Designing a minibinder for a Myceligenerans phosphopantetheine binding protein

The target is a phosphopantetheine binding protein from Myceligenerans, or possibly one domain of it: MKAEKDERVDPGTMSAAIGETMGEVLGVAALGADEDFFARGGDSLRALEMVSRLGSHPAVPLARSSEAQSRLVESVFVDGTPAGLATVLTEFENH

The starting binder is: MSEDEEIAEDVRLFDRLLDAVRDYDRAAREGKLDNDENLEDILRATLARLIERASRNPEALERFRELIRRKLRDMDSDFAQELRDEFEEFIARR

This is the structural model for those sequences.
């Protein structure tokens, strides 16, 4: 029997992809795992654009559903770091 | 975090989301952003989640109603009008 590949993307890979997406939306380099989107010049609309982009990002498949998108929006205003959002997605999957 | 702090955080979040609605509407009207049904759906769904979460707390619902009236009242877009009408009606049923 062949071992199946884990279809889930690990939190570190998601965090890096999120940070990259945050940087793209802000027009700066990818944000590190503990860098806050709003502290780096983000605003509410840019945060929504970032979350929307994550919904089609191949490295963040957990962000595709409408419910995941809404959870990310709520979370980004509370803890707007790539690591924080990756944790939210991990916790969302277990729900 | 206490329940009072959670409510205050949700009210603050609701306020920030309504600012995003205003910013989206302005950017679309100025041609700086194409219409984006995904962003509109995200905004609508997230606002609805906050109202649902606060549905057992009349004080929080009143603060949400106040924010909707203050921040969406003078917006003429179909999206803003739909949000205003939908959520005013939803809250009024409480």
């Amino acid at each position: 029997m062949k071992a199946e590949k884990d279809e889930r993307v690990d939190p570190g890979t998601m965090s890096a992809a999120i940070g990259e997406t945050m940087g793209e939306v802000l027009g700066v380099a990818a944000l590190g795992a503990d860098e806050d989107f709003f502290a780096r010049g983000g605003d509410s609309l840019r945060a929504l654009e970032m979350v929307s982009r994550l919904g089609s990002h191949p490295a963040v498949p957990l962000a595709r559903s409408s419910e995941a998108q809404s959870r990310l929006v709520e979370s980004v205003f509370v803890d707007g770091t790539p690591a924080g959002l990756a944790t939210v997605l991990t916790e969302f999957e277990n729900h | 975090m206490s329940e009072d702090e959670e409510i205050a955080e949700d009210v603050r979040l609701f306020d920030r989301l309504l600012d995003a609605v205003r910013d989206y509407d302005r950017a679309a009207r100025e041609g700086k952003l194409d219409n984006d049904e995904n962003l509109e759906d995200i905004l609508r769904a997230t606002l609805a989640r906050l109202i649902e979460r606060a549905s057992r707390n009349p004080e929080a619902l009143e603060r949400f109603r106040e924010l909707i009236r203050r921040k969406l009242r003078d917006m003429d877009s179909d999206f803003a009008q739909e949000l205003r009408d939908e959520f005013e009606e939803f809250i009024a049923r409480r």

All structures and binding effects described here are computed predictions, and none has been measured.

What happens when the binder takes the substitutions Leu13→Tyr and Tyr24→Phe, both in its first helix?

Prediction: The variant is superior by the score and becomes the baseline. Tyr13 lies against target Glu74 and Phe77, as leucine does, and adds a hydrogen bond to the Glu74 backbone. Phe24 still meets target Leu45, a nonpolar contact that needs no hydroxyl. Binder Ile42 loses target Gln69, and binder Arg49 loses its salt bridge to Glu74. The new hydrogen bond may help, but neither substitution is tested alone.

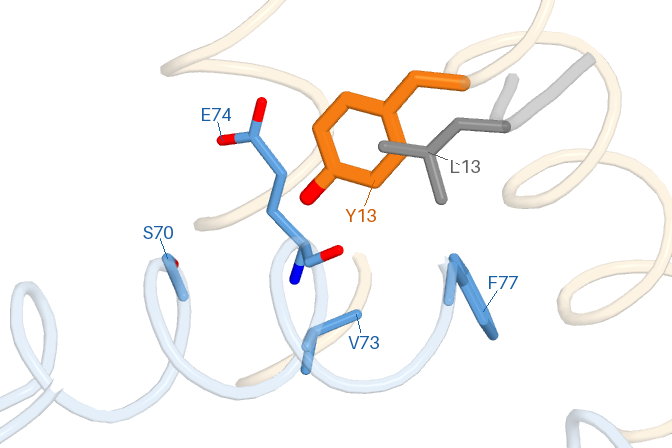
Leu13→Tyr beside target Ser70, Val73, Glu74 and Phe77, with the old side chain gray, the new one orange and target residues blue. Each close-up shows one of several predicted models, with close polar atoms joined by dashes; only those that persist from model to model count as bonds in the text.

How does the binder fare with Phe24→Trp, the loop substitution Leu33→Ile, and Ala45→Leu in its second helix?

Prediction: Predicted affinity falls sharply, so the baseline stays. Trp24 reaches target Leu48 as well as Leu45, the binder's new Leu45 rests on target Ser66, and Ile33 remains peripheral. Binder Tyr13 gains target Val78 but loses Phe77 and its hydrogen bond to Glu74, while binder Asn38 loses its bond to target Ser52. Despite some new contacts elsewhere, the larger side chains may push the binder out of its better fit.

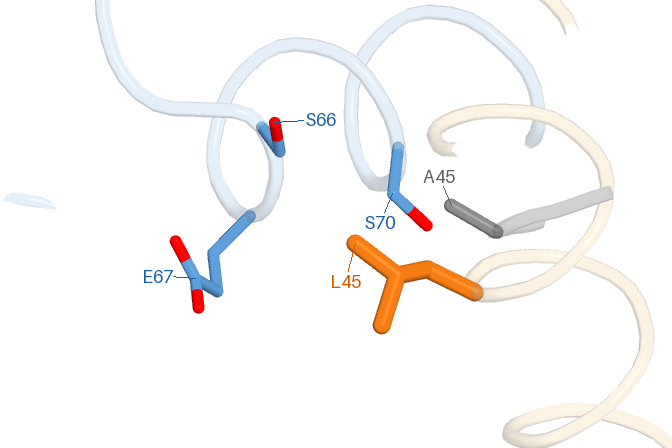
Ala45→Leu with target Ser66, Glu67 and Ser70.

What if Leu33→Thr and Asn35→Asp in the loop accompany Leu39→Arg in the second helix?

Prediction: This variant is far inferior by the score, and its position on the target is uncertain. In the baseline, the loop residues only skim the target, whereas Leu39 sits against target Leu48 and Glu49. Placing a charge beside nonpolar Leu48 is a plausible cause, though there is no reliable structure to confirm it.

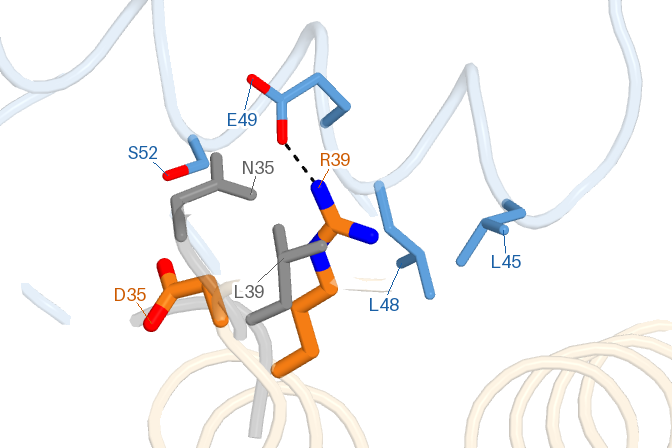
Leu39→Arg and Asn35→Asp near target Leu45, Leu48, Glu49 and Ser52.

What comes of Arg16→Met in the first helix with Ala45→Gln and Thr46→Gln in the second?

Prediction: The result is a large predicted loss. Met16 keeps arginine's contact with target Phe77, and Gln45 gains hydrogen bonds to target Ser66 and Ser70. Gln46 preserves threonine's contacts with target Ser70 and Val73 and adds a bond to the Ser70 backbone. These contacts do not explain the loss, a reminder that extra hydrogen bonds need not improve a design.

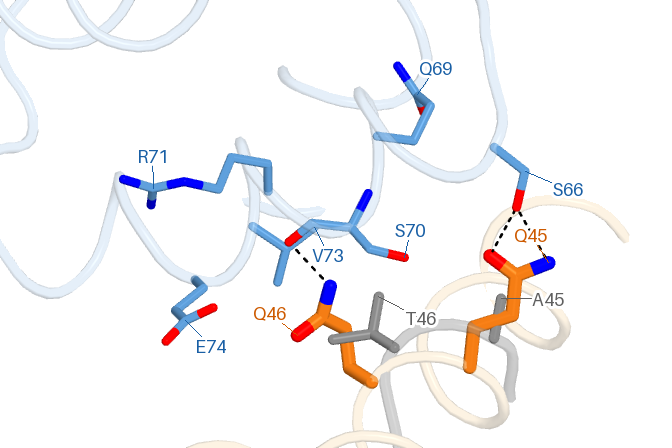
Thr46→Gln and Ala45→Gln among target residues including Ser66, Ser70 and Val73.

How do Tyr13→Ile, Arg16→Gln and Leu43→Ile act together?

Prediction: They are expected to enhance affinity, and all enter the baseline. Ile13 gives up tyrosine's hydrogen bond but touches target Val78 along with Glu74 and Phe77. Gln16 stays against Phe77 and makes a backbone hydrogen bond with target Ser44, while Ile43, in the second helix, keeps leucine's contact with target Leu48. Binder Glu9 now meets Val78, and binder Arg49 regains its salt bridge to Glu74. A branched nonpolar residue at 13 may suit this largely hydrophobic patch, though its share of the gain is unknown.

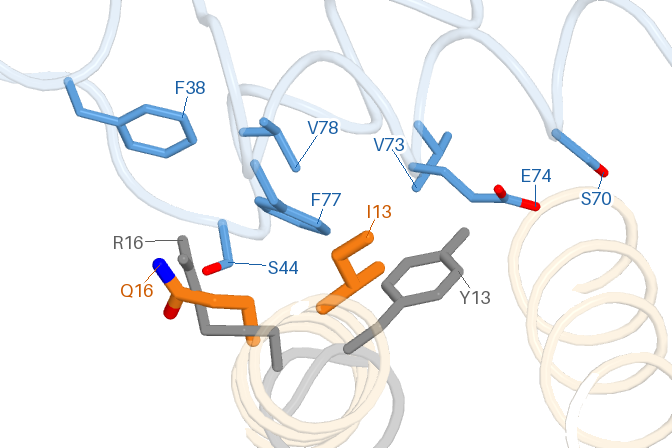
Tyr13→Ile and Arg16→Gln with target residues including Ser44, Glu74, Phe77 and Val78.

What is the effect of Ile13→Leu paired with Arg49→Leu in the second helix?

Prediction: Modelled affinity drops steeply, and the baseline stands. Arg49 forms salt bridges with target Glu67 and Glu74, despite lying near the like charge of target Arg71. Leucine cannot pair with these acids and hardly reaches the surface. Binder positions 9 and 13 also lose target Val78, so lost charge pairing and poorer nonpolar contact may both contribute.

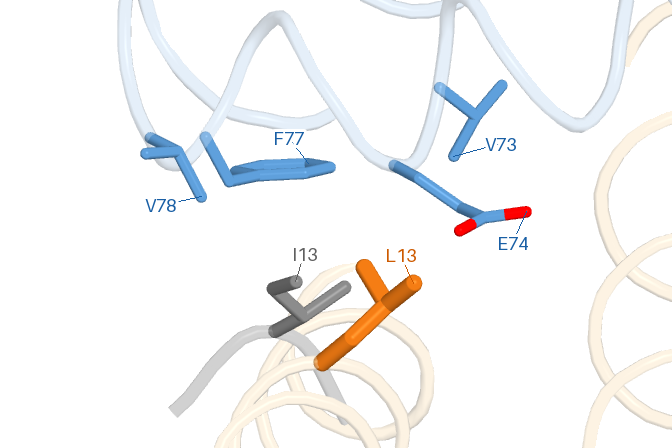
Ile13→Leu beside target Val73, Glu74, Phe77 and Val78.

Where do Leu50→Phe and Arg53→Lys, both in the second helix, leave the design?

Prediction: It is inferior to the baseline by the score. Phe50 still leans on target Glu74, and Lys53 retains the salt bridge to it. Binder Arg49 gains contact with target Arg71, but binder Thr46 loses its hydrogen bond to target Ser70 and binder Glu9 parts from Val78. Even substitutions that preserve charge or hydrophobicity can apparently disturb the fit elsewhere.

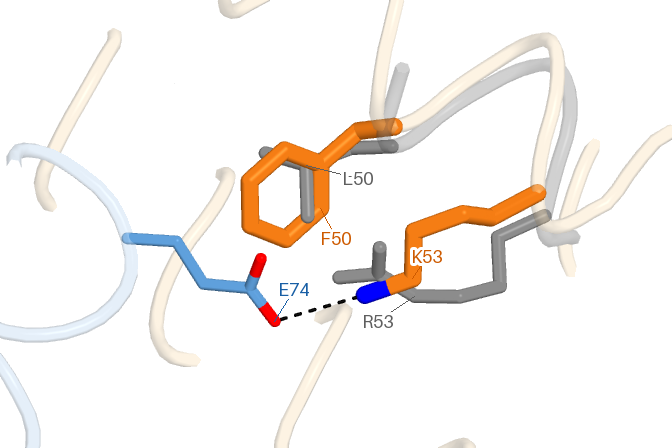
Arg53→Lys and Leu50→Phe with target Glu74.

What follows from Asn35→Tyr in the loop and Arg49→Gln?

Prediction: The pair is expected to reduce affinity and is not kept. Asn35 only grazes target Ser52, and tyrosine finds no lasting partner. Gln49 is polar but neutral, so the salt bridges to target Glu67 and Glu74 disappear. Together with the Leu49 variant, this suggests that the positive charge at 49 matters.

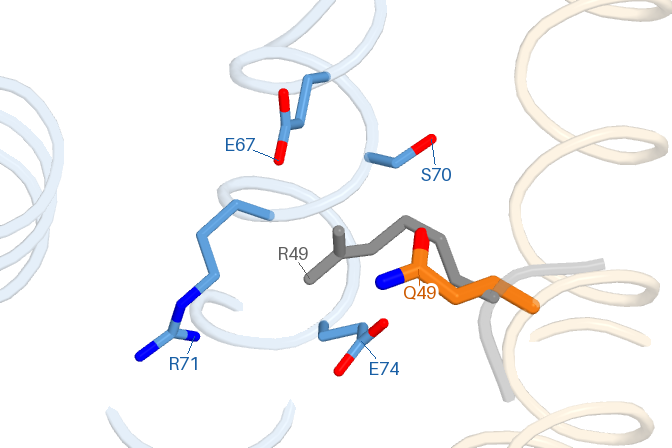
Arg49→Gln near target Glu67, Ser70, Arg71 and Glu74.

How does the design respond to Leu17→Ala in the first helix, plus Leu39→Lys and Ile43→Tyr?

Prediction: A large predicted loss leaves the baseline in place. The original residues all touch target Leu48. Ala17 no longer reaches it and only brushes target Phe77, while Lys39 and Tyr43 keep the contact but bring a charge and a bulky ring. Binder Asp23 gains a hydrogen bond to target Ser44, among other shifts, yet poorer nonpolar cover around Leu48 and Phe77 may outweigh these additions.

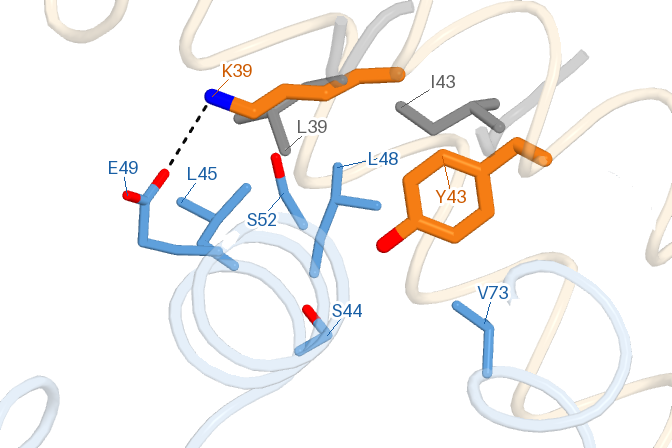
Leu39→Lys and Ile43→Tyr with target residues including Leu45, Leu48 and Glu49.

What do Asn35→Val and Leu50→Asn do?

Prediction: By the score, the variant is far inferior. Val35 stays at the margin, just brushing target Glu49. Leu50 rests against target Glu74, which the polar Asn50 scarcely touches. So small a contact change hardly explains the result, although asparagine is also a poorer helix former than leucine and might unsettle the second helix.

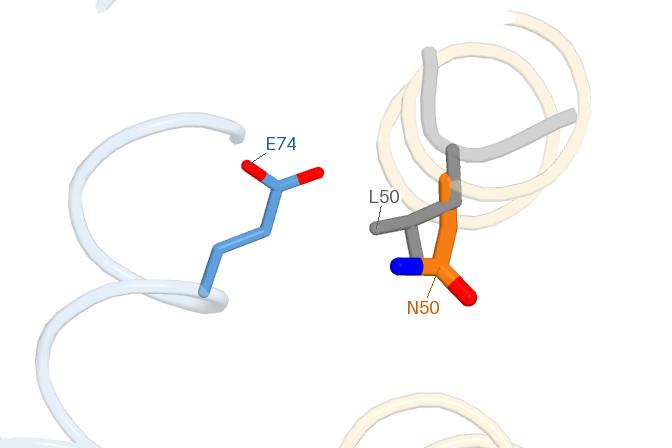
Leu50→Asn beside target Glu74.

What about Gln16→Lys together with Phe87→Val in the fourth helix?

Prediction: Predicted affinity is essentially unchanged, and the baseline is retained. Lys16 keeps the backbone hydrogen bond with target Ser44 and the contact with target Phe77, perhaps because both side chains offer a stretch of methylene groups to the ring. Position 87 has no stable contact with the target in either form.

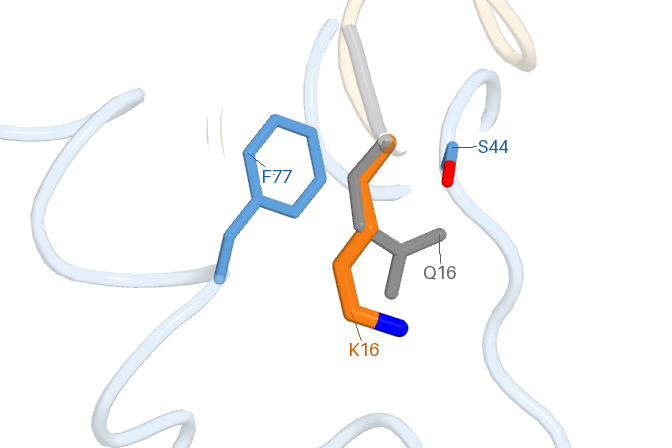
Gln16→Lys with target Ser44 and Phe77.

What results from Glu9→Leu and Ile13→Leu in the first helix, with Ile42→Pro in the second?

Prediction: These are expected to reduce affinity greatly. Leu9 nearly loses target Val78, and Leu13 loses target Glu74. Pro42 gives up isoleucine's contact with target Ser52, and binder Asn38 loses its hydrogen bond to that serine, although binder Arg49 gains bonds to target Ser70. Proline lacks the backbone hydrogen that a helix relies on, making it a likely but unproven culprit.

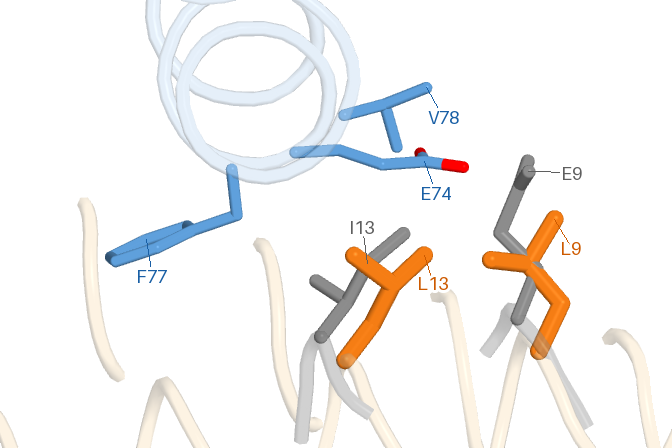
Ile13→Leu and Glu9→Leu near target Glu74, Phe77 and Val78.

How does a variant with Ile13→Ala and Leu39→Arg compare?

Prediction: Computed affinity falls far below the baseline's. Ala13 keeps target Phe77 but loses Glu74 and Val78. Arg39 leaves target Leu48 to touch Ser52 and form a salt bridge with Glu49, while binder Ile42 shifts from Ser52 to target Val73. The new charge pair apparently cannot make up for the nonpolar contacts given away.

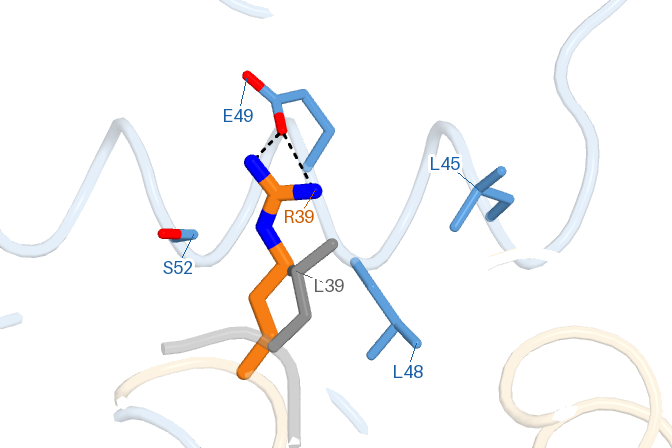
Leu39→Arg with target Leu45, Leu48, Glu49 and Ser52.

What happens with Leu17→Phe and Ala20→Gly, about a turn apart in the first helix?

Prediction: Predicted affinity rises, and both substitutions join the baseline. Phe17 touches target Phe77 but no longer Leu48, and Gly20 largely gives up alanine's contacts with target Ser44 and Leu48. Elsewhere, binder Arg12 bonds to the Phe77 backbone, Ile42 reaches target Val51, and Arg49 bonds to target Ser70. Binder Glu9, Ile13 and Phe24 lose target Val78, Glu74 and Leu45, respectively. A larger ring beside a smaller neighbor may let the helices settle more favorably, but the effects cannot be separated.

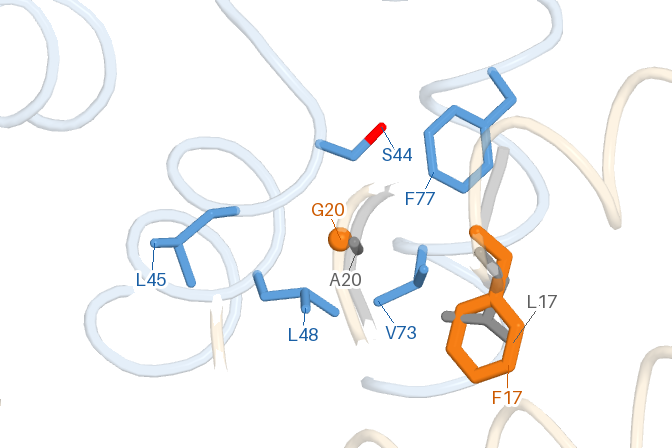
Ala20→Gly and Leu17→Phe beside target Ser44, Leu45, Leu48, Val73 and Phe77.

How do Ile43→Thr and Thr46→Asn affect the design?

Prediction: They bring a large predicted loss, with no dependable placement on the target. In the baseline, Ile43 covers target Leu48 and Thr46 meets target Val73. Both replacements offer less nonpolar surface, which probably suits these hydrophobic partners poorly.

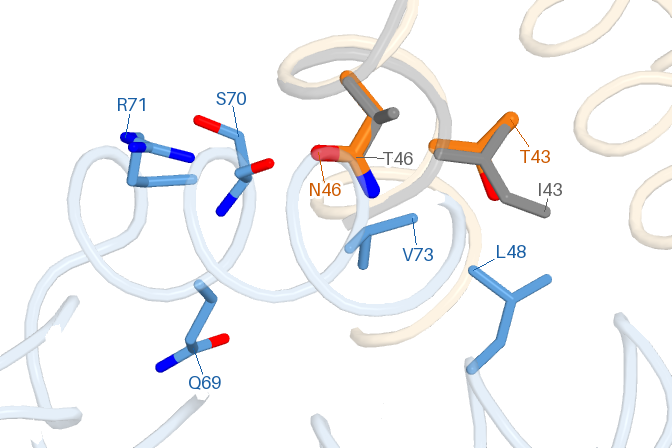
Thr46→Asn and Ile43→Thr laid onto the baseline's pose, near target Leu48, Ser70 and Val73.

What is the outcome of Arg12→Phe and Asp23→Val in the first helix, combined with Thr46→Trp?

Prediction: The variant is far inferior by the score, and how it would sit is unclear. Phenylalanine lacks the side-chain donors with which Arg12 can bond to the backbone of target Phe77, and Val23 replaces a residue that touches target Leu45. Tryptophan may be too large for threonine's place against target Val73, but any of these substitutions could contribute.

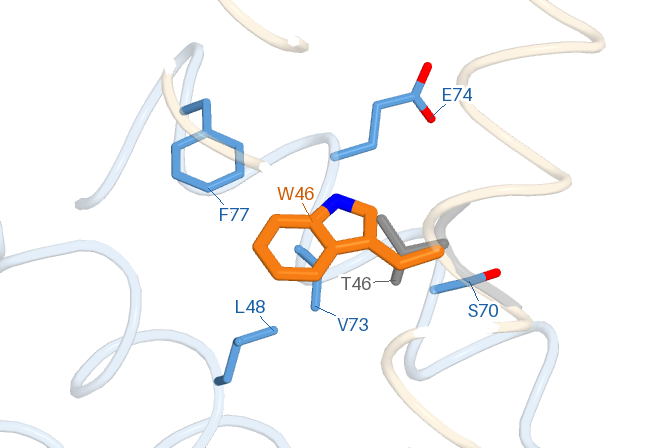
Thr46→Trp laid onto the baseline's pose, with target Leu48, Ser70, Val73, Glu74 and Phe77.

What if the binder carries Ile13→Arg, Phe17→Arg and Leu50→Ile?

Prediction: Expected affinity falls heavily, and no trustworthy complex emerges. In the baseline, Ile13 and Phe17 both lie against target Phe77, with Ile13 also covering Val78. Neighboring arginines would plausibly repel each other and be costly to bury there. Ile50 alters the shape facing target Glu74, with unknown effect.

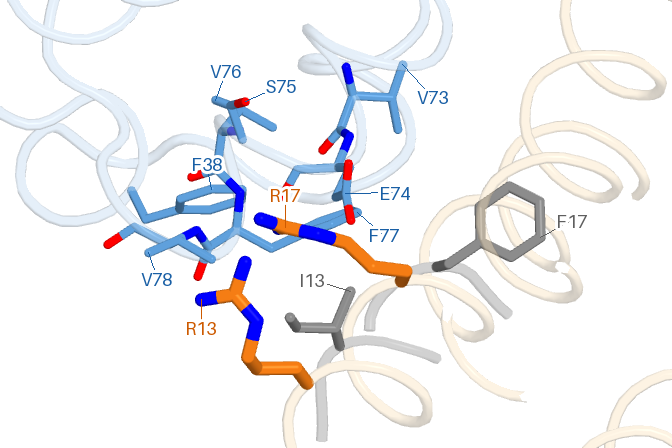
Phe17→Arg and Ile13→Arg laid onto the baseline's pose, near target Glu74, Phe77 and Val78.

The best design overall is the variant that adds Leu17→Phe and Ala20→Gly. Relative to the start it also carries Leu13→Ile, Arg16→Gln, Tyr24→Phe and Leu43→Ile. It is far superior to the starting binder by the score, and its interface is predicted with confidence.

Its sequence is: MSEDEEIAEDVRIFDQFLDGVRDFDRAAREGKLDNDENLEDIIRATLARLIERASRNPEALERFRELIRRKLRDMDSDFAQELRDEFEEFIARR

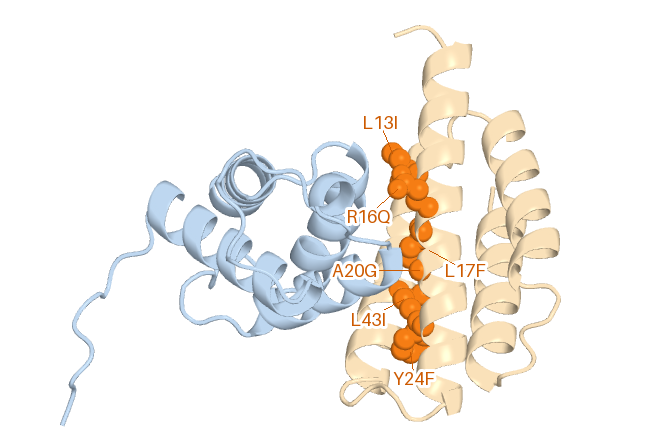
The whole final complex, with the target pale blue, the binder pale orange and side chains that differ from the start as orange spheres.

What does this target want from a binder? The predictions favor nonpolar cover for its hydrophobic residues. From the binder's first helix, Ile13 and Phe17 meet the patch formed by target Phe77 and Val78, with a small residue at 20 alongside and hydrogen bonds from Arg12 and Gln16. From the second, aliphatic Leu39 and Ile43 cover target Leu48, Ile42 meets target Val51, and compact Thr46 fits against target Val73. The predictions also favor arginines at binder positions 49 and 53 to pair with target Glu74, leucine at 50 beside them, and Asn38 bonding to target Ser52.

They disfavor variants that put a charge at binder position 13, 17 or 39, shrink 13 or 17 to alanine, neutralize 49, enlarge 46, make 43 or 50 more polar, or place proline at 42. Each of these changes comes with other substitutions, so the firmest warnings are those that recur: avoid a positive charge in place of Leu39, and keep Thr46 and Arg49.